# Side-chain changes in an antibody Fv designed against RelE

The target was RelE, the toxin of a bacterial toxin–antitoxin addiction module.

Target sequence: MRIIARSTLREFWQLHADAEQPLKAWFQDVRNLKWTSPADIKAIYANASILPNNRVVFNIKGNNYRIIVHVRYDLGIVFIRFVGTHQEYDNIEATTI

Starting Fv: VH: EVQLQESGPSLVKPSQTLSLTCSVTGDSITSGDWSWIRKFPGNKLEYMGYIDDEGVTDYHPSLKSRISITRDTSKNQYYLQLNSVTTEDTATYYCASTDELVWGAGTTVTVSS VL: DIVLTQSPATLSVTPGDSVSLSCRASQSVEEVLHWYQQKSHESPRLLIKYAYKLQSGIPSRFSGSGSGTDFTLSINSVETEDFGMYFCQQDILLPSTFGGGTKLEIK

Predicted structure:
């Protein structure tokens, strides 16, 4: 998958140093994957939440951090809409972000 | 932090092959995507293509028959080869990081007899 | 290919004026549009990435807005160092494409 953008993750881990290695690992893994449906995601990321409007929520470093993505399966693109702490996530409308 | 520098000839004859080198410092070329972009006289910019972190390339359709982008990971360099050049290939050539959106200084190549 | 149309082609202003530069895409690029400044004999300098994200070291008088097909780079109170070429880039679909540029020049 093409991911837009790595810089969003880098800006976050510059403020949350313990997220750096988990986010880099997630980025590298997703870049090397091809998703054609939500089932492809759940097959690898059993703890990912599949939401309406092609949104997916990933847990990073256990339950410490979350990523909300918008997946364009037709383009092979993953848009990073949000990366933050679990508490910051609770204030976000994941289906529209 | 990431810096890019182009090198190669400033003059190439028509029908020859243009060969350029991009030297990357401050990051590994295996950790991102790397592109070639050229600027024609008159300030028109053209994206030429890229090589990704696994060495897979993608090229602008108009150049696909005569362009090659390769890399040497041990030298942290990647290369442009453009075959069968004409005077219309006269431009300033830039290498760039796709992820960081950082450009090299550019090198001007003139195609002339 | 996605065509980016920048307008105006040339913008002549006095230092202190506020200006807006337009970039219009032939189809939606969502927010994947970047703004660069290029002065004579220099490499392009990233000002704004992803439509609105001001880059570190870029003065706050620069701002970006828009999504989809219509994008604006704004400069509040132009300074003499701001004169030069400005261009937009989309990177949502390959091949990535650039606008024709706007020249900002002293009146």
């Amino acid at each position: 998958m093409r991911i837009i953008a790595r810089s969003t993750l880098r800006e976050f881990w510059q403020l949350h140093a313990d997220a750096e290695q988990p986010l880099k690992a997630w980025f590298q893994d997703v870049r090397n994957l091809k998703w054609t449906s939500p089932a492809d995601i759940k097959a690898i990321y059993a703890n990912a939440s599949i939401l309406p409007n092609n949104r997916v929520v990933f847990n990073i470093k256990g339950n410490n951090y979350r990523i909300i993505v918008h997946v364009r399966y037709d383009l092979g693109i993953v848009f990073i809409r949000f990366v933050g702490t679990h508490q910051e996530y609770d204030n976000i409308e994941a289906t529209t972000i | 932090e990431v810096q890019l520098q182009e090198s190669g000839p400033s003059l190439v004859k028509p029908s020859q092959t243009l060969s350029l080198t991009c030297s990357v410092t401050g990051d590994s070329i295996t950790s991102g995507d790397w592109s070639w972009i050229r600027k024609f006289p008159g300030n028109k910019l053209e994206y030429m293509g890229y090589i990704d972190d696994e060495g897979v390339t993608d090229y602008h359709p108009s150049l696909k028959s005569r362009i090659s982008i390769t890399r040497d990971t041990s030298k942290n360099q990647y290369y442009l080869q453009l075959n069968s050049v004409t005077t219309e290939d006269t431009a300033t050539y830039y290498c760039a990081s796709t992820d960081e959106l950082v450009w090299g200084a550019g090198t001007t190549v003139t195609v002339s007899s | 290919d996605i065509v980016l149309t920048q307008s105006p082609a040339t913008l002549s202003v006095t230092p202190g004026d506020s200006v807006s530069l337009s970039c219009r895409a032939s189809q939606s690029v969502e927010e994947v549009l970047h703004w660069y400044q290029q002065k004579s004999h220099e490499s392009p300098r990233l000002l704004i990435k992803y439509a609105y994200k001001l880059q570190s070291g870029i003065p706050s008088r620069f701002s970006g807005s828009g999504s989809g097909t219509d994008f604006t780079l704004s400069i509040n109170s132009v300074e003499t160092e701001d004169f030069g070429m400005y261009f937009c880039q989309q990177d949502i679909l390959l091949p990535s494409t650039f606008g024709g540029g706007t020249k900002l020049e002293i009146k």

The site on RelE was rich in arginine. Its helical part included Arg6, Ser7, Arg10, Gln28 and Arg31 and faced mainly VH. Its strands faced VL and presented Arg2, Arg72 and Arg81 alongside the hydrophobic Ile4, Ile77 and Phe79.

Residues were numbered sequentially along each chain, and those of the binder are marked VH or VL. All structures and outcomes were computed predictions, not measurements. Each mutant was made from, and compared with, the best design up to that point, called the baseline.

## VL Ile92→Asp

The predicted affinity of the VL Ile92→Asp mutant came out far behind that of the baseline. In CDR-L3, the isoleucine had formed a backbone hydrogen bond with RelE Arg2. The mutant could not be placed reliably on the target, so its contacts were unknown. A carboxylate near arginine might look complementary, but the cost of stripping its water beside RelE Ile77 and Phe79 may have outweighed any attraction.

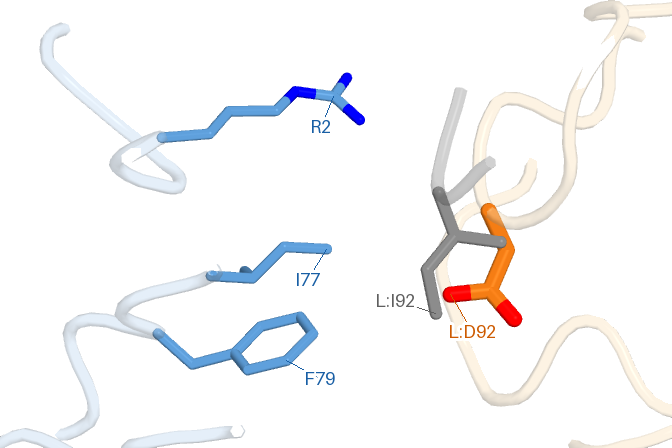
VL Ile92→Asp is laid onto the baseline pose near RelE Arg2, Ile77 and Phe79, with the old side chain gray, the new one orange and target residues blue. In every panel, a dashed line is a polar contact in that particular model; the discussion ignores those that don't recur across predictions.

## VH Gly32→Phe

Predicted binding under VH Gly32→Phe was essentially preserved, and the baseline stood. The CDR-H1 glycine had only grazed RelE Arg31, whereas the phenylalanine lay against RelE Arg6 and Arg10. Meanwhile, VH Asp53 lost its hydrogen bond to RelE Gln28, which may have offset the added packing.

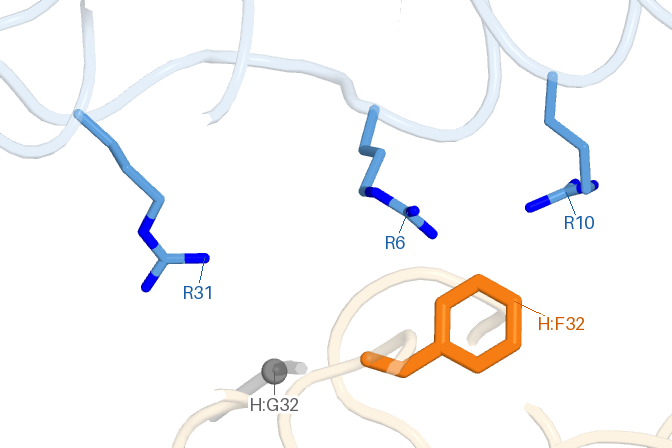
VH Gly32→Phe is shown with RelE Arg6, Arg10 and Arg31.

## VL Val32→Ala

VL Val32→Ala seemed to diminish affinity in the prediction and was not kept. The CDR-L1 valine had rested on RelE Ile4 and Phe79, and the mutant gave no dependable binding geometry. Alanine was probably too short to cover this hydrophobic patch.

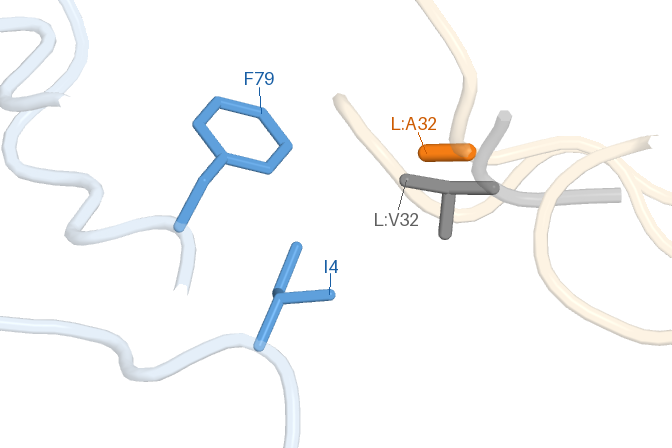
VL Val32→Ala is shown with RelE Ile4 and Phe79.

## VH Ser31→Asn

What VH Ser31→Asn did to modelled binding was strengthen it, and the mutant became the baseline. The CDR-H1 serine had made no consistent target contact, while the asparagine formed backbone hydrogen bonds with RelE Arg6 and Arg10. VH Asp33, Asp53 and Asp99 all gained salt bridges to RelE Arg6, although VL Lys49 lost its hydrogen bond to RelE Ser7. The gain may therefore have come from how the loops settled around the arginines, more than from the amide itself.

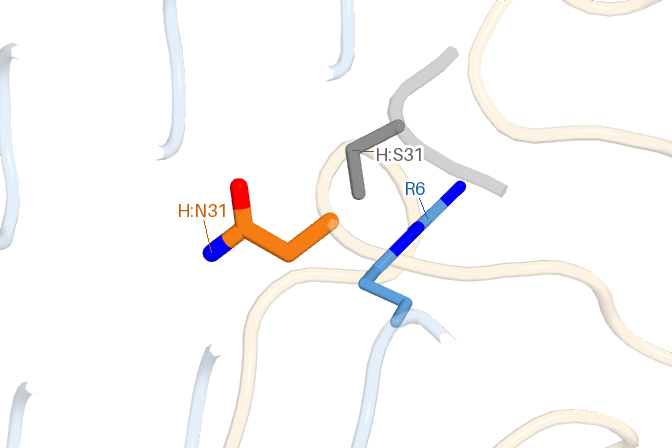
VH Ser31→Asn is shown with RelE Arg6.

## VH Gly32→Asn

When VH Gly32→Asn was applied, predicted binding went up, and the change was carried forward. The glycine had brushed RelE Arg6, and the asparagine made only marginal contact with RelE Arg6 and Arg10.

The larger differences lay elsewhere. VH Asp99 gained a salt bridge to RelE Arg10, VL Lys49 recovered its hydrogen bond to RelE Ser7, and VL Ile92 settled against RelE Leu75. The salt bridges from VH Asp27 to RelE Arg10 and from VL Lys49 to RelE Glu11 disappeared, as did the backbone bond between VH Asn31 and RelE Arg6. The benefit was probably indirect, perhaps through a polar side chain shifting CDR-H1.

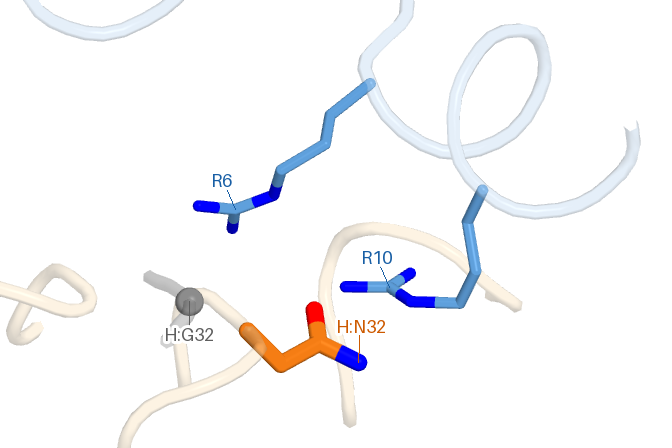
VH Gly32→Asn is shown with RelE Arg6 and Arg10.

## VH Asp27→Glu

Set against the baseline, the computed affinity of the VH Asp27→Glu mutant came out behind, so aspartate stayed. The change lengthened a CDR-H1 side chain without altering its charge. Both residues only skimmed RelE Arg10, and the contacts did not explain the loss.

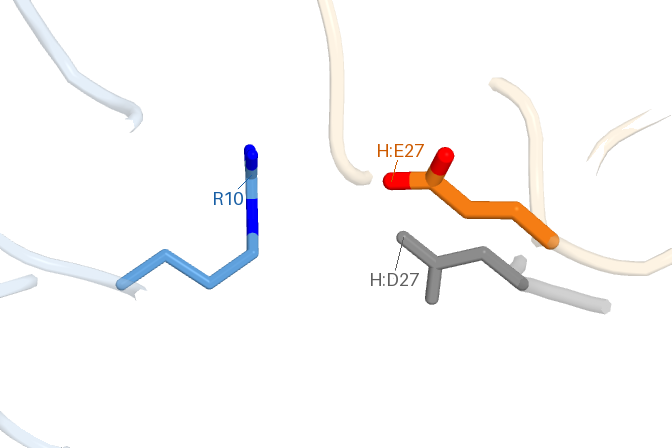
VH Asp27→Glu is shown with RelE Arg10.

## VL Ala51→Ser

Modelled binding under VL Ala51→Ser was about the same, and the change was not adopted. Neither residue at this CDR-L2 position engaged the target consistently, which suggested that the new hydroxyl had no partner on RelE. The hydrogen bond from VL Lys49 to RelE Ser7 was lost without evident cost.

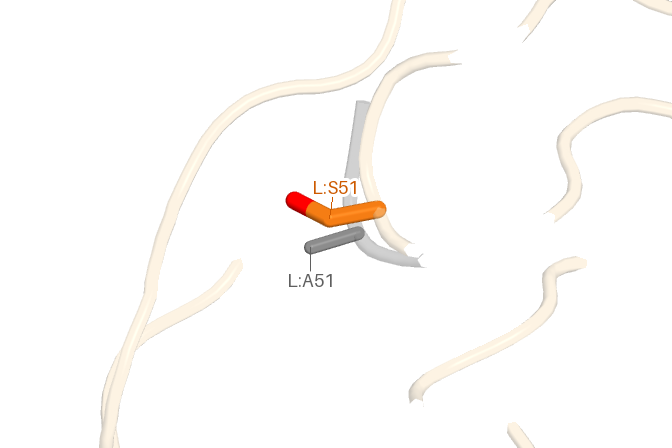
VL Ala51→Ser is shown with no RelE residue near enough to draw.

## VH Asn31→Gln

VH Asn31→Gln seemed to leave predicted affinity intact, and the baseline was unchanged. Glutamine kept the backbone hydrogen bond with RelE Arg10 and, being longer, also hydrogen-bonded to RelE Lys24. The bond to RelE Gln28 passed from VH Asp53 to VH Glu54. The added contact may have been worth little because water competes well for a flexible lysine.

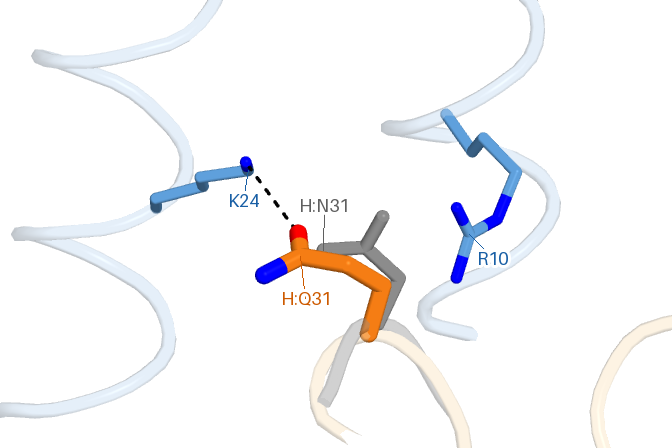
VH Asn31→Gln is shown with RelE Arg10 and Lys24.

## VH Asp53→Ser

What VH Asp53→Ser did to predicted binding was weaken it greatly, and the mutant was discarded. In CDR-H2, the aspartate had formed salt bridges with RelE Arg6 and Arg31 and a hydrogen bond with RelE Gln28. Serine offered only a hydrogen bond to RelE Arg6, and VH Asp99 lost its salt bridge to RelE Arg10.

The return of the VH Asp27 salt bridge to RelE Arg10 and the VH Asn31 backbone bond to RelE Arg6 did not compensate. A carboxylate between arginines apparently provided a charge balance that a short, neutral hydroxyl could not.

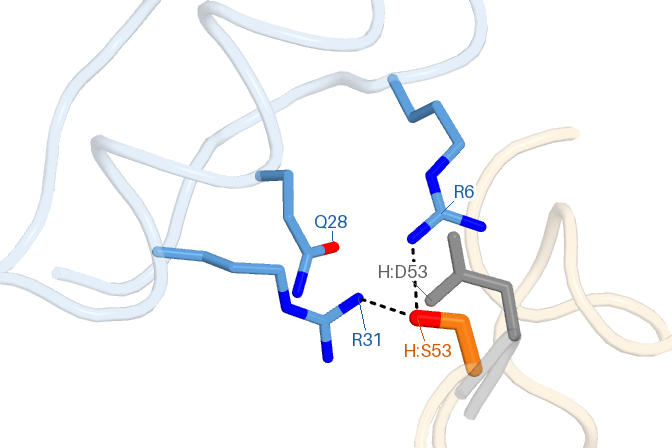
VH Asp53→Ser is shown with RelE Arg6, Gln28 and Arg31.

## VH Asn31→Ser

When the reversion VH Asn31→Ser was applied, computed binding stayed flat, and the baseline kept asparagine. Serine now made the same backbone hydrogen bond with RelE Arg10, which it had lacked in the starting design. With VH Asn32 present, the loop may have held this arrangement whether VH position 31 was serine, asparagine or glutamine. The earlier advantage of asparagine thus appeared to depend on its neighbor.

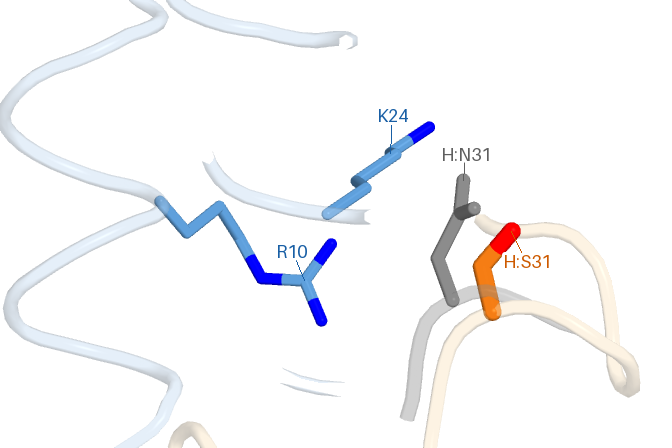
VH Asn31→Ser is shown with RelE Arg10 and Lys24.

## VL Glu30→Tyr

The predicted affinity of the VL Glu30→Tyr mutant fell behind that of the baseline, and glutamate was retained. This CDR-L1 residue had formed a salt bridge with RelE Arg72 and leaned on RelE Phe79. Tyrosine instead lay against RelE Arg72 and Leu75, while VH Glu54 gained a salt bridge to RelE Arg31. Aromatic packing appeared to be a poor substitute for charge pairing here.

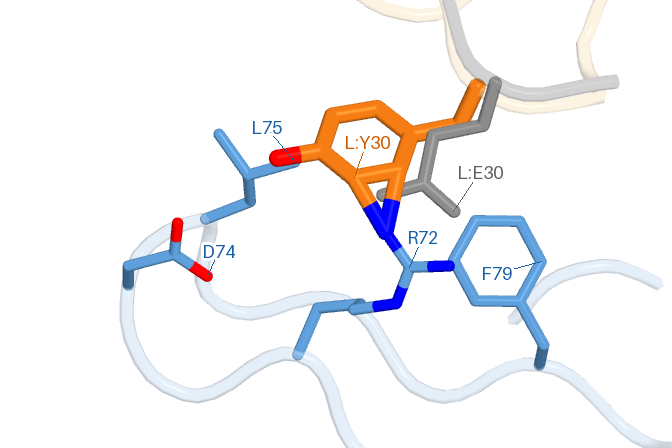
VL Glu30→Tyr is shown with RelE Arg72, Asp74, Leu75 and Phe79.

## VL Val32→Ile

Binding under VL Val32→Ile was predicted to be impaired, and the change was dropped. Like valine, isoleucine sat against RelE Ile4 and Phe79. VL Glu30 gained a salt bridge to RelE Arg81, but VL Ile92 lost contact with RelE Leu75. The extra carbon may have crowded an already snug fit and displaced neighboring packing.

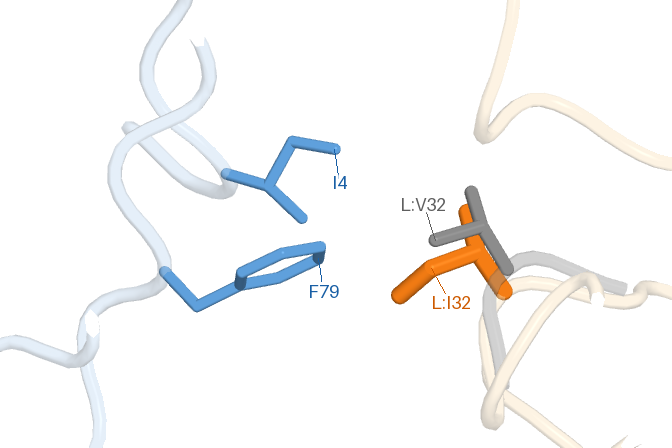
VL Val32→Ile is shown with RelE Ile4 and Phe79.

## VH Asn32→Glu

VH Asn32→Glu seemed to leave computed affinity about where it was, so the baseline stood. Glutamate, like asparagine, remained at the fringe of RelE Arg6 and Arg10, and VL Ile92 no longer reached RelE Leu75. The new charge formed no salt bridge, suggesting that mere proximity to arginines was not enough to help.

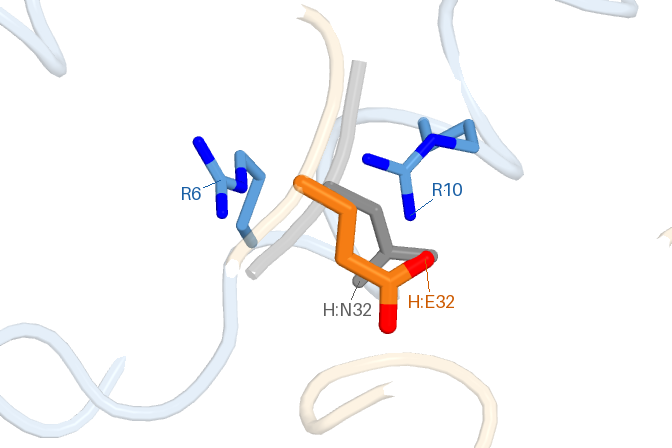
VH Asn32→Glu is shown with RelE Arg6 and Arg10.

## VL Glu31→Gln

What VL Glu31→Gln did to modelled binding was leave it much as it was, and the change was not kept. The CDR-L1 glutamate had formed a salt bridge with RelE Arg81, which glutamine scarcely touched. This ion pair probably contributed little, as is common when the attraction only just repays the cost of displacing water.

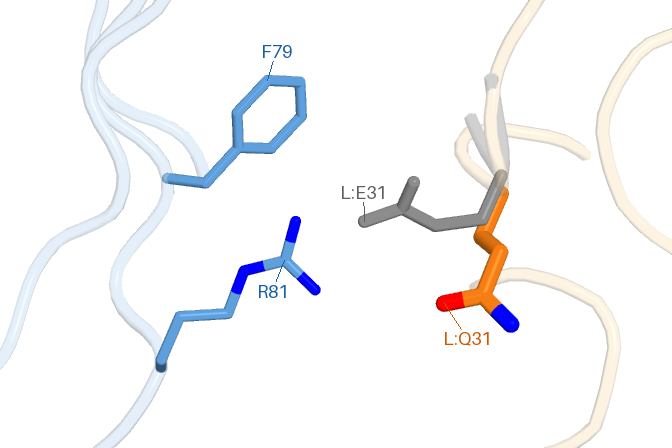
VL Glu31→Gln is shown with RelE Phe79 and Arg81.

## VL Val32→Ser

When VL Val32→Ser was applied, predicted binding went down, and valine stayed. Its packing against RelE Ile4 and Phe79 dwindled to a glancing contact with serine. VL Asp91 also lost its salt bridge to RelE Arg2, although VL Glu30 gained one to RelE Arg81. Together with the alanine and isoleucine mutants, this suggested that the patch suited a nonpolar side chain of valine's size.

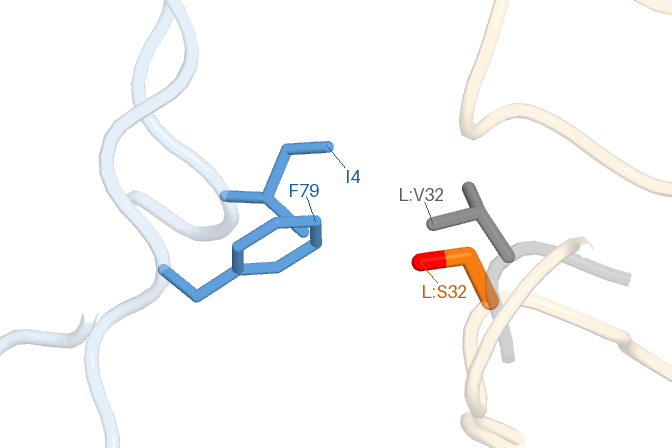
VL Val32→Ser is shown with RelE Ile4 and Phe79.

## VH Asp52→Gln

The predicted affinity of the VH Asp52→Gln mutant came out ahead of the baseline, and the change was adopted. The CDR-H2 aspartate had formed a salt bridge with RelE Arg31, whereas glutamine hydrogen-bonded to that arginine and lay against it. Since VH Asp33 and Asp53 already paired with RelE Arg31, further negative charge may have been redundant. A longer, neutral side chain could have added packing while easing repulsion among the carboxylates.

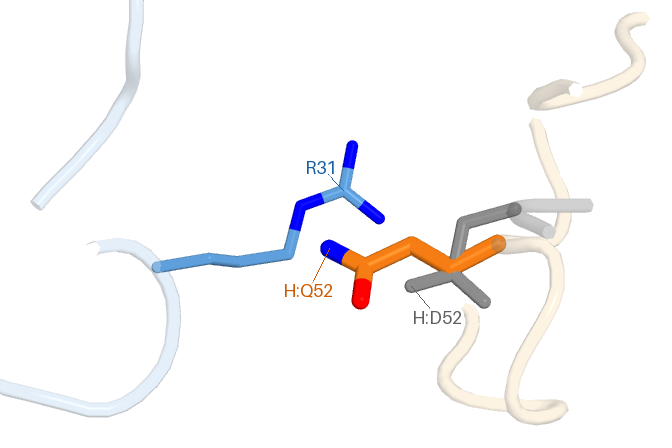
VH Asp52→Gln is shown with RelE Arg31.

## VH Ser31→Asn + Gly32→Asn + Asp52→Gln

The best design carried VH Ser31→Asn + Gly32→Asn + Asp52→Gln, with VL unchanged. It was predicted to bind far better than the starting Fv, and its interface was modelled with moderate confidence.

Final Fv: VH: EVQLQESGPSLVKPSQTLSLTCSVTGDSITNNDWSWIRKFPGNKLEYMGYIQDEGVTDYHPSLKSRISITRDTSKNQYYLQLNSVTTEDTATYYCASTDELVWGAGTTVTVSS VL: DIVLTQSPATLSVTPGDSVSLSCRASQSVEEVLHWYQQKSHESPRLLIKYAYKLQSGIPSRFSGSGSGTDFTLSINSVETEDFGMYFCQQDILLPSTFGGGTKLEIK

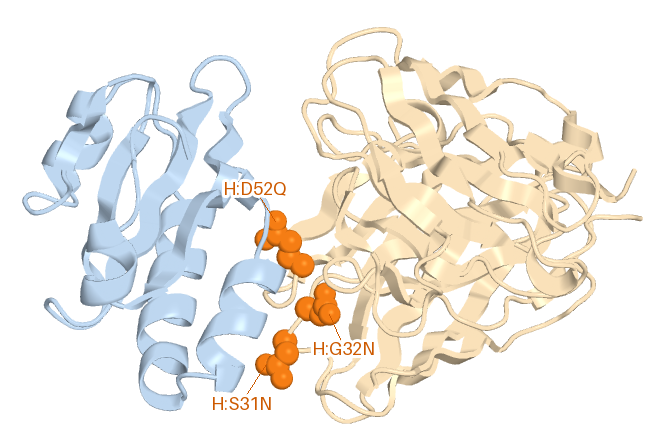
The final complex is shown with RelE in pale blue, the Fv in pale orange and the side chains that differ from the start as orange spheres.

## What the predictions favored against RelE

On the helical part of the site, the predictions favored carboxylates that paired directly with arginines. The clearest case was VH Asp53, between RelE Arg6 and Arg31. VH Asp33, Asp99 and Glu100 extended this network around RelE Arg6, Arg10 and Arg31, although they were never varied. Beside these acids, neutral polar residues did well: glutamine was preferred to aspartate at VH position 52, and asparagine to glycine at VH position 32, where glutamate served about equally. With VH Asn32 in place, VH position 31 accepted serine, asparagine or glutamine.

On the strands, the predictions favored VL Val32 against RelE Ile4 and Phe79, an acid at VL position 30 facing RelE Arg72, and the hydrophobic VL Ile92 beside RelE Ile77 and Phe79. The charge of VL Glu31 appeared dispensable.

The predictions argued against removing the charge of VH Asp53 or VL Glu30, resizing VL Val32, lengthening VH Asp27 and placing aspartate at VL position 92. Despite the site's many arginines, the placement of negative charge appeared to matter more than its amount.